Side chain changes in a minibinder against a cell division regulatory protein

The target is a cell division regulatory protein, or possibly one domain of it.

Target sequence: MDITLEQPARARLITADEQELPASATLRYSSADPLAVHIEFPAEVSLDGECVTWTFARSLLAEGLRGPAGDGDVHIWPCGRARTVLEFHSPYGLALLRFDSSALRRFLMRSHAVVAVGQEDVGSAVDEGLSALFGSV

Starting binder sequence: MRIELSATPEEVTFKLEHKGEERVIRIPIYEVLLERVIEAAKELLKGVEFSEEEKEEARRQAREVLRDGRMIAYQLGKEEGYEGRNSRKR

Modelled complex:
């Protein structure tokens, strides 16, 4: 049985002129996809006018809370003691979103109660891929 | 026999060494998604016949490659719907 964790979070979108706009977000974690976390933003804050979800490694979030992390489209770094910035690289541009670090740490802790670190099932996609590779019926 | 994945900041390489032959598939790092990883592994092993002795080890190595590729994809991160919103209708 799959368990899904949802946690609303408030963020601040940091604009190019260093102004801050409120942005709401929903943090999601599911035992069906245990290596990843998802952050959903409503259409009102999306550049393409639709609800957008970012998916990235749970371990990347954990690393980013401790120091700068990320080599792809998601970069995460602490911004002072109480805040953490998530940087998203999309075809519509670069977005910087600042969250309370405590909210992100709480979300991680709750996700570890769903699936502990080191107990992440590699998932049905890997099993399906193995069947396809070796011709299992 | 050896099935492996390696990565640099620019690309991921899938490699098979079997019976003195080598196959190599390279994917630019920005294209590394779970589906692409599975597709590359399928192409890498297409038409390869493993002996019964080799099959268990081949499954083990392929599982490790798929696991590593999946982690690389999630470590990069992605906007969901971005690929499905490549606005062209067919």
């Amino acid at each position: 049985m799959d368990i899904t964790l949802e946690q609303p979070a408030r963020a601040r979108l940091i604009t190019a002129d260093e102004q801050e706009l409120p942005a709401s977000a929903t943090l999601r974690y599911s035992s069906a996809d245990p290596l990843a976390v998802h952050i959903e933003f409503p259409a009102e804050v999306s550049l393409d006018g639709e609800c957008v979800t970012w998916t990235f490694a749970r371990s990347l979030l954990a690393e980013g809370l401790r120091g700068p992390a990320g080599d792809g489209d998601v970069h995460i770094w602490p911004c002072g003691r109480a805040r953490t910035v998530l940087e998203f690289h999309s075809p519509y541009g670069l977005a910087l979103l600042r969250f309370d670090s405590s909210a992100l740490r709480r979300f991680l802790m709750r996700s570890h109660a769903v699936v502990a670190v080191g107990q992440e099932d590699v998932g049905s996609a890997v099993d399906e891929g193995l069947s396809a590779l070796f011709g299992s019926v | 026999m050896r099935i492996e994945l390696s990565a640099t900041p620019e690309e991921v390489t899938f490699k098979l060494e079997h019976k003195g032959e080598e196959r190599v598939i390279r994917i630019p790092i920005y294209e590394v998604l779970l589906e692409r990883v599975i597709e590359a592994a399928k192409e890498l092993l297409k038409g390869v016949e493993f002996s019964e002795e080799e099959k268990e080890e081949a499954r083990r190595q392929a599982r490790e490659v798929l696991r590593d590729g999946r982690m690389i994809a999630y470590q990069l991160g992605k906007e969901e719907g971005y690929e499905g919103r490549n606005s062209r209708k067919r």

All structures and binding outcomes here are computed predictions, and none comes from an experiment.

What happens when the starting binder, the first baseline, takes A58E in its second helix and E80D in its fourth strand? The pair is predicted to be harmful, and the mutant cannot be placed reliably on the target. In the baseline, Ala58 rests against target Phe134, while Glu80 hydrogen-bonds to target Thr53 and Thr55. A charge beside an aromatic ring or a shorter reach along the strand could each be responsible.

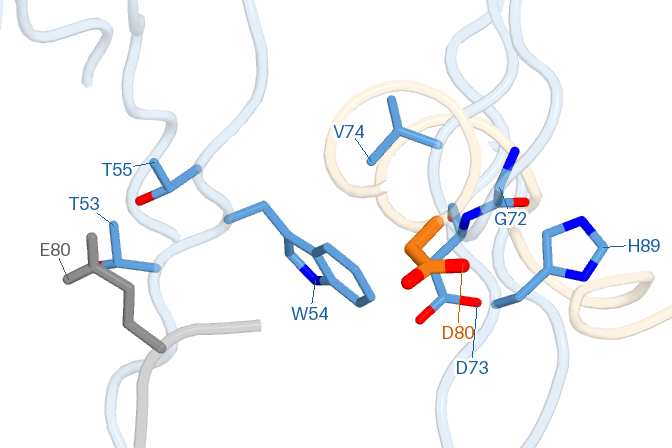
E80D overlaid on the baseline pose, with the old side chain gray, the new one orange and target residues, including Thr53 and Thr55, blue. These views use one predicted model apiece and draw its polar contacts as dashes; a bond that most other predictions lack is treated as absent in the text.

How does the binder fare with A41I and K42V in the first helix and G77F in a loop? This mutant is predicted to be harmful and has no dependable binding pose. Ala41 and Lys42 originally touch target Leu133, and Gly77 grazes target Thr55, Phe56, Asp73 and Val74. A phenyl ring may not fit where glycine sits, though the helix mutations could also contribute.

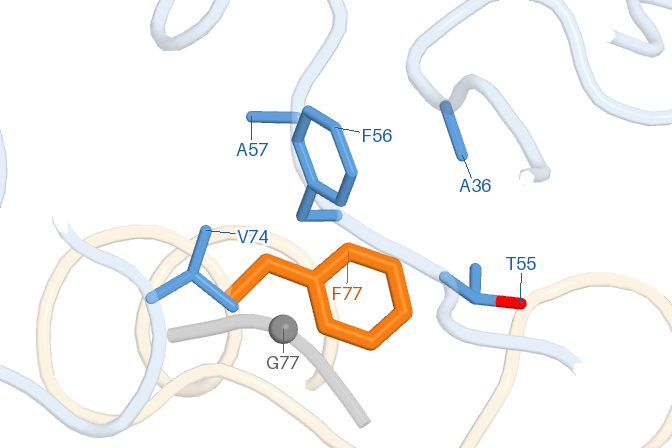
G77F beside target Thr55, Phe56 and Val74.

What does Q75V, near the end of the second helix, do alone? It is predicted to be harmful, leaving the binder's placement uncertain. Gln75 lies against target Ala57 and hydrogen-bonds to target Ser59. Valine's short, branched side chain cannot hydrogen-bond and is less suited to a helix, either of which may matter.

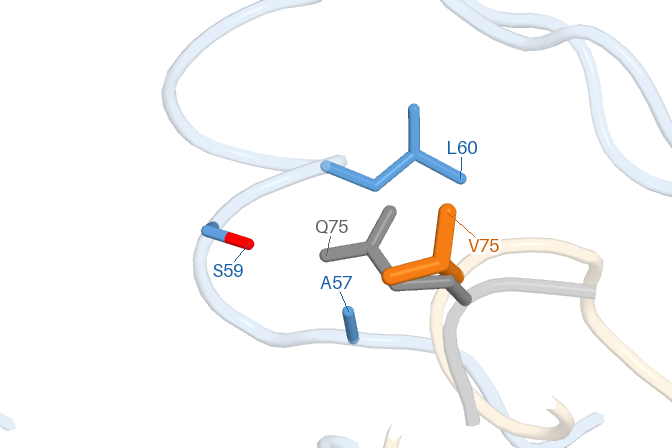
Q75V with target Ala57, Ser59 and Leu60.

What follows from combining R63D, Q75M and L76G in the second helix? The combination is predicted to be harmful, and no convincing complex forms in the model. Binder Arg63 makes a salt bridge with target Asp127, which an aspartate would probably repel. Methionine gives up the amide of Gln75, and glycine removes the Leu76 side chain beside target Gly72. Their shares of the damage cannot be separated.

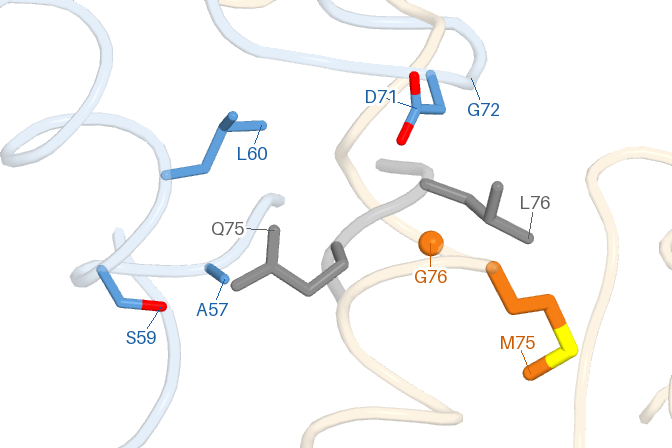
L76G and Q75M overlaid on the baseline pose, near target Ala57, Ser59 and Gly72.

Does E79S, in the fourth strand, make a difference? It is predicted to be harmless, with no real change, so the baseline stays. Glu79 touches target Val52 and Trp54, whereas serine reaches only the tryptophan, and binder Glu80 stops packing against target Thr53. A long acidic side chain appears dispensable at position 79.

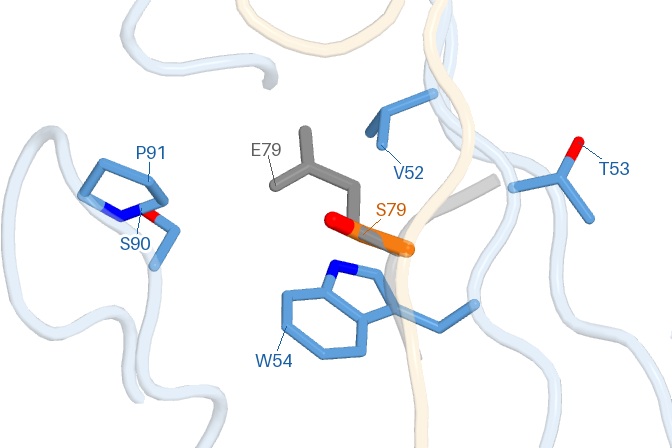
E79S next to target Val52 and Trp54.

What if R59L in the second helix joins G77I in the loop and K78Y in the fourth strand? Together they are predicted to be harmful, with no trustworthy pose to inspect. In the baseline, Arg59 leans on target Phe134, and the Lys78 backbone pairs with target Thr55. Both mutants that enlarge Gly77 lose their pose, hinting at limited room, but neither changes that residue alone.

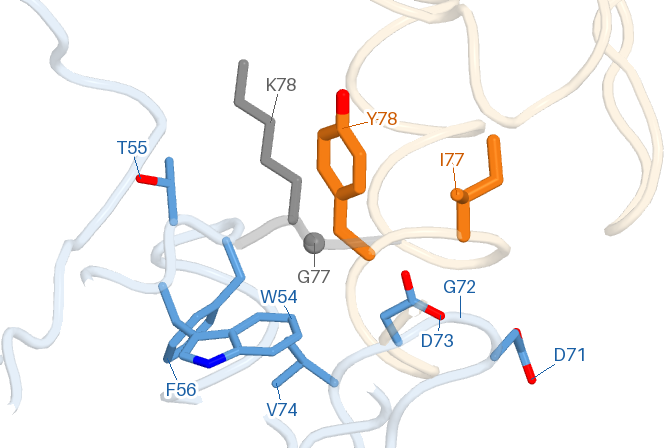
K78Y and G77I overlaid on the baseline pose, near target Thr55, Phe56 and Val74.

How much does R85N, in the loop after the fourth strand, matter? This mutation is predicted to be harmless, ranking level with the baseline, and is not kept. Arg85 only brushes target Asp48 and Glu50, and asparagine makes no lasting contact. Binder Glu80 also loses its packing against target Thr55. The fleeting approach of opposite charges seems to contribute little.

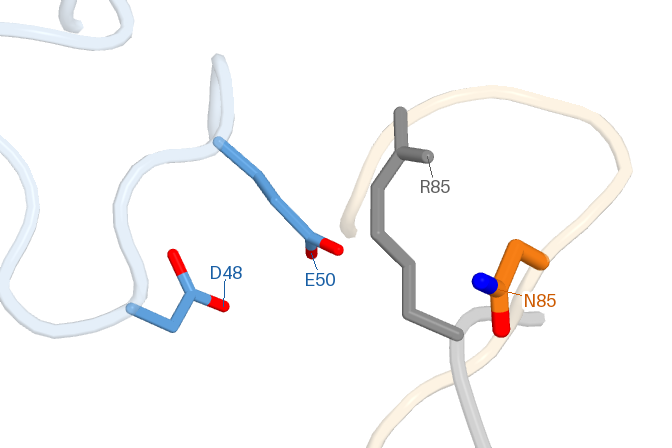
R85N with target Asp48 and Glu50.

What does an aromatic ring do in the second helix, as in Q75Y? It is predicted to be harmless but no improvement, so Gln75 stays. Tyrosine keeps the contact with target Ala57, adds target Leu60, Glu63 and Gly70, and hydrogen-bonds to Glu63 instead of Ser59. Unlike valine, it is long and has a polar tip, which may let it replace what glutamine provides.

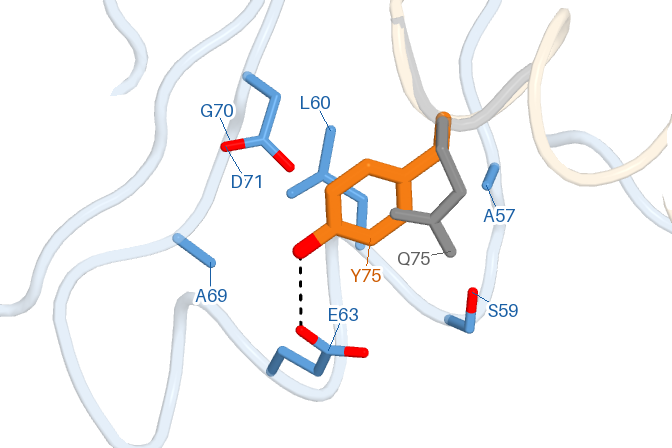
Q75Y among target Ala57, Ser59, Leu60, Glu63 and Gly70.

How does K78Y perform by itself? It is predicted to be helpful, and this mutant becomes the baseline. The backbone hydrogen bond to target Thr55 remains, and tyrosine now packs against that residue too. Tyrosine suits strands, and its ring plausibly reinforces the pairing. The earlier loss with K78Y therefore probably involves its companions, R59L or G77I.

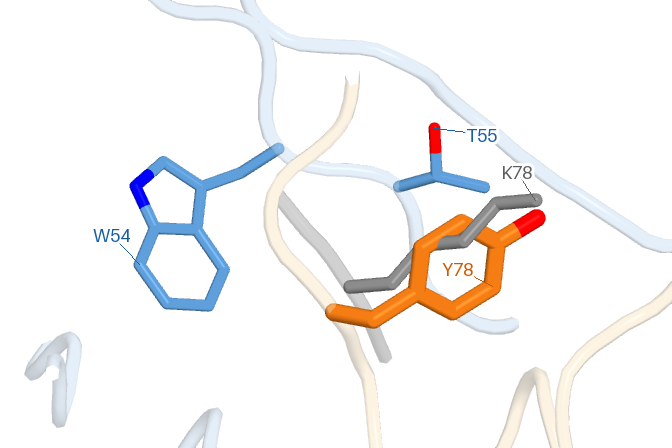
K78Y alongside target Trp54 and Thr55.

With Tyr78 in place, what does A41L do in the first helix? Leucine is predicted to be helpful and is carried forward. Ala41 only skims target Leu133 in the baseline, while Leu41 sits against target Leu130. Binder Leu34 gains contacts with target Ala125 and Val126, and binder Ile38 with target Leu130, as binder Ala62, Arg63 and Leu66 lose some packing. The larger nonpolar side chain seems to draw this hydrophobic target helix toward the binder's first helix.

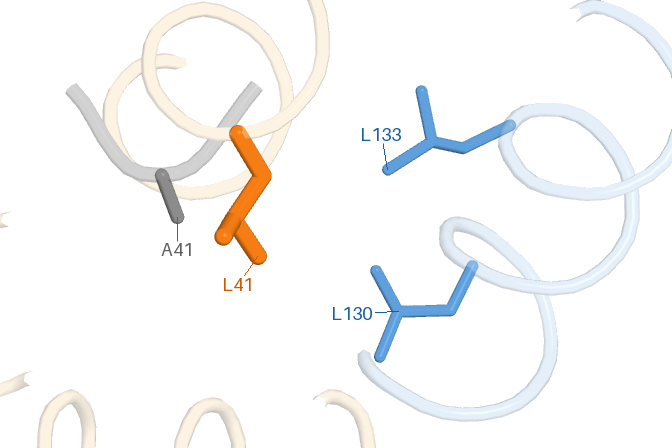
A41L near target Leu130 and Leu133, with the old binder overlaid on the new pose.

What comes of I38M and K55I in the two helices, together with Y82I in the loop after the strand? The set is predicted to be harmful. Met38 keeps the contacts of isoleucine with target Gly129 and Leu130 and adds target Leu133. Position 55 still touches target Phe134, and neither residue at 82 has a stable partner. Binder Arg63 loses target Gly123, but the contacts do not clearly explain the decline.

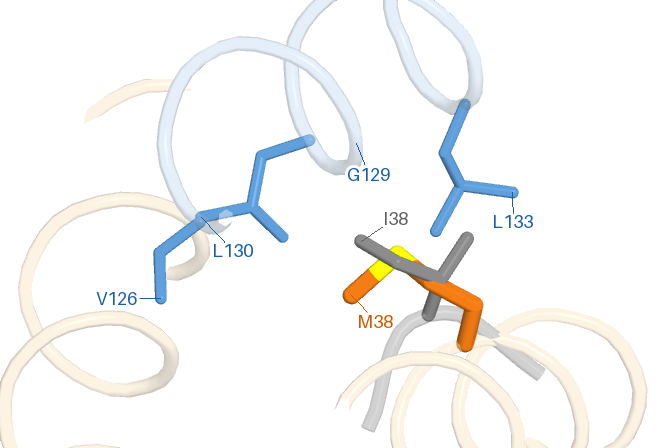
I38M facing target Gly129, Leu130 and Leu133.

How does the second helix respond when A62F adds bulk and L66V trims it? The mutant is predicted to be severely harmful. Both original residues make only glancing contact, whereas Phe62 meets target Leu130 and Val66 meets target Val126. Meanwhile, binder Ile38 and Leu34 lose those same two partners. The new side chains may be displacing more useful packing by the first helix.

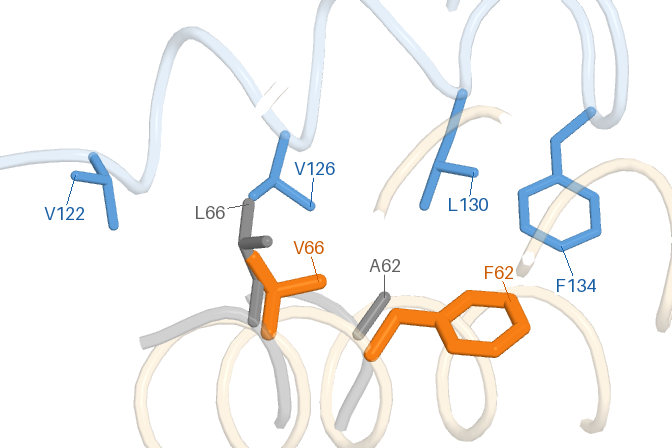
A62F and L66V with target Val122, Val126, Leu130 and Phe134.

And what if A62G removes that side chain altogether? This is predicted to be very harmful as well. Ala62 lightly touches target Val126 and Leu130, and glycine only grazes the former. The pose shifts, with binder Leu34 leaving target Val126 and binder Ile38 moving from target Gly129 and Leu130 to Ala125. Alanine may act as a small spacer that also steadies the helix, a role flexible glycine would fill poorly.

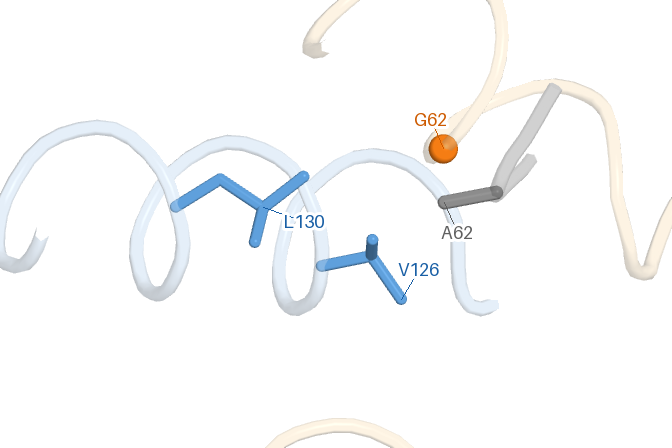
A62G near target Val126 and Leu130, with the old binder overlaid on the new pose.

What is the effect of R63N in the second helix with K89T in the binder's tail? The two are predicted to be harmful. Arg63 lies along target Gly123 and Val126 and forms a salt bridge with target Asp127, all of which asparagine scarcely reaches. Threonine loses the salt bridge from Lys89 to target Asp73. Removing these charge pairs is a likely cause, though either could dominate.

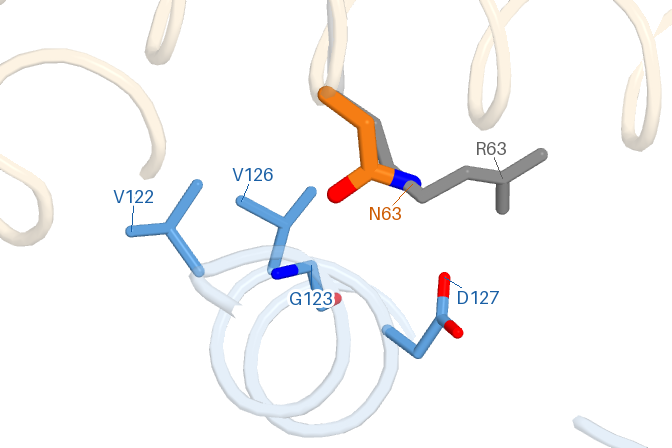
R63N opposite target Gly123, Val126 and Asp127.

Where do R70W and Q75K in the second helix, plus E80N in the strand, leave the design? They are predicted to be harmful, despite new contacts. Trp70 reaches target Val122, where Arg70 has no stable partner, and Lys75 keeps the contacts of glutamine while adding a salt bridge to target Glu63. However, Asn80 retains only the hydrogen bonds to target Thr53 and Thr55, and binder Leu34 and Ile38 lose packing against the target helix. Those losses may outweigh the gains.

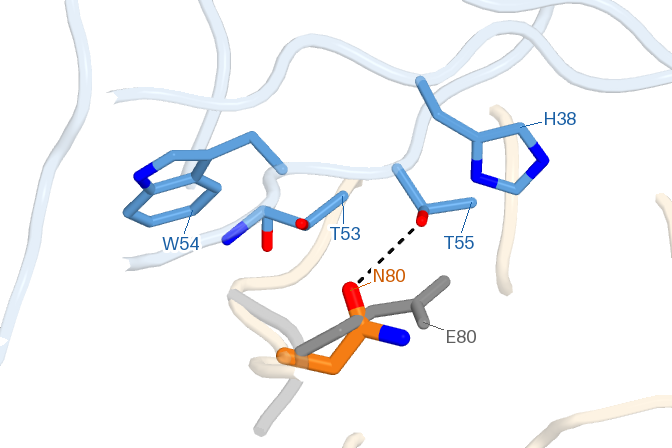
E80N across from target Thr53 and Thr55.

What happens when L41M in the first helix is paired with E79S? This pairing is predicted to be helpful and becomes the baseline. Methionine touches target Leu130, as leucine does. Serine keeps target Trp54, gives up target Val52 and removes a negative charge close to target Asp48, while binder Tyr82 settles against both Asp48 and Val52. Relief of repulsion may contribute, but E79S alone makes no difference in the starting binder, so neither mutation can take sole credit.

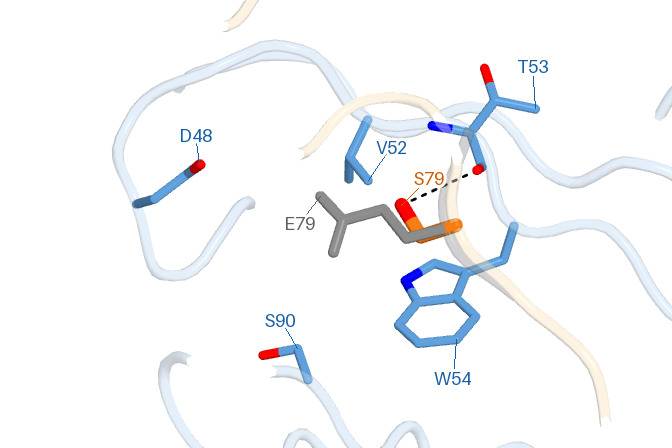
E79S with target Asp48, Val52 and Trp54.

How does Y82P affect the loop after the strand? Proline is predicted to be harmful, so Tyr82 stays. The tyrosine spans target Asp48, Val52, Ser90 and Tyr92, whereas proline touches only target Glu50. Contacts along the target helix rearrange too. A small ring that constrains the backbone probably cannot cover the same patch.

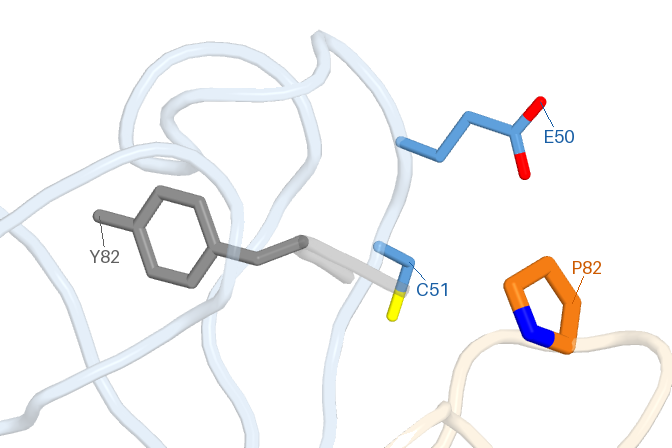
Y82P near target Glu50 and Cys51, with the old binder overlaid on the new pose.

What results from K42R in the first helix with L66A and R70L in the second? The trio is predicted to be helpful and is kept. Arg42 preserves the contact of lysine with target Leu133 and adds packing and a hydrogen bond to the backbone of target Gly129. Ala66 gives up most of leucine's contact with target Val122 and Val126, while Leu70 nestles against target Leu35 and Val122, where arginine makes little contact. The hydrogen bond and the nonpolar match at position 70 are both plausible benefits, but no mutant separates them.

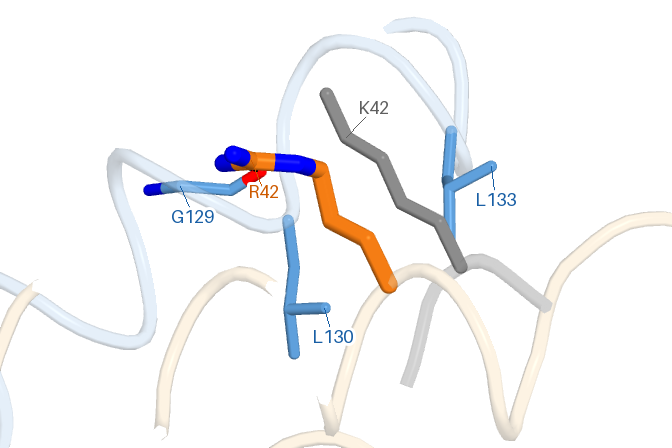
K42R near target Gly129 and Leu133, with the old binder overlaid on the new pose.

This mutant is the best overall and is predicted to be far better than the starting binder, with a confidently modelled interface. It differs from the start by A41M, K42R, L66A, R70L, K78Y and E79S.

Its sequence: MRIELSATPEEVTFKLEHKGEERVIRIPIYEVLLERVIEAMRELLKGVEFSEEEKEEARRQAREVARDGLMIAYQLGYSEGYEGRNSRKR

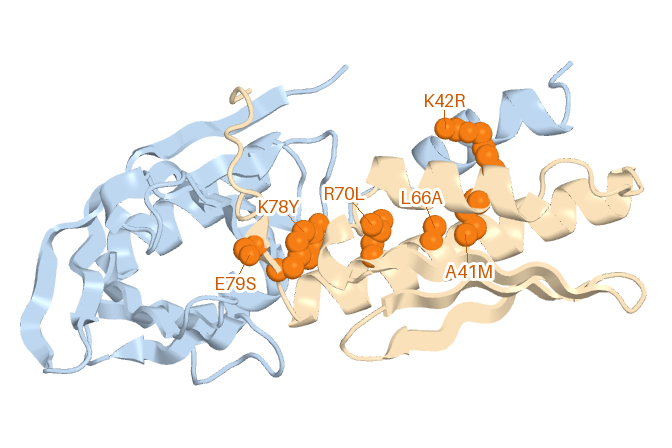
The whole final complex, with the target pale blue, the binder pale orange and the side chains that differ from the start as orange spheres.

The predictions favor a binder that covers two target surfaces. The first, the helix from target Val122 to Phe134, suits nonpolar side chains such as binder Leu34, Ile38, Leu45, Phe50, Ala58 and Leu70. Arginines complement them, with binder Arg59 and Arg63 pairing with target Asp127 and binder Arg42 bonding to the target backbone. Position 41 does well with leucine or methionine, although Met41 has no firm target contact in the best design. Position 62 favors alanine.

The second surface, the target strand from Thr53 to Ala57 and its surroundings, suits backbone pairing by binder Tyr74, Leu76, Tyr78 and Glu80. Here the predictions favor tyrosine at binder positions 78 and 82 and a hydrogen-bonding glutamine or tyrosine at 75, with serine sufficient at 79. They disfavor glycine at 62, valine at 75 and proline at 82. Less certainly, since the evidence comes from combined mutations, they also argue against bulk at 62 or 77, shortening Glu80 and removing the positive charge at 63.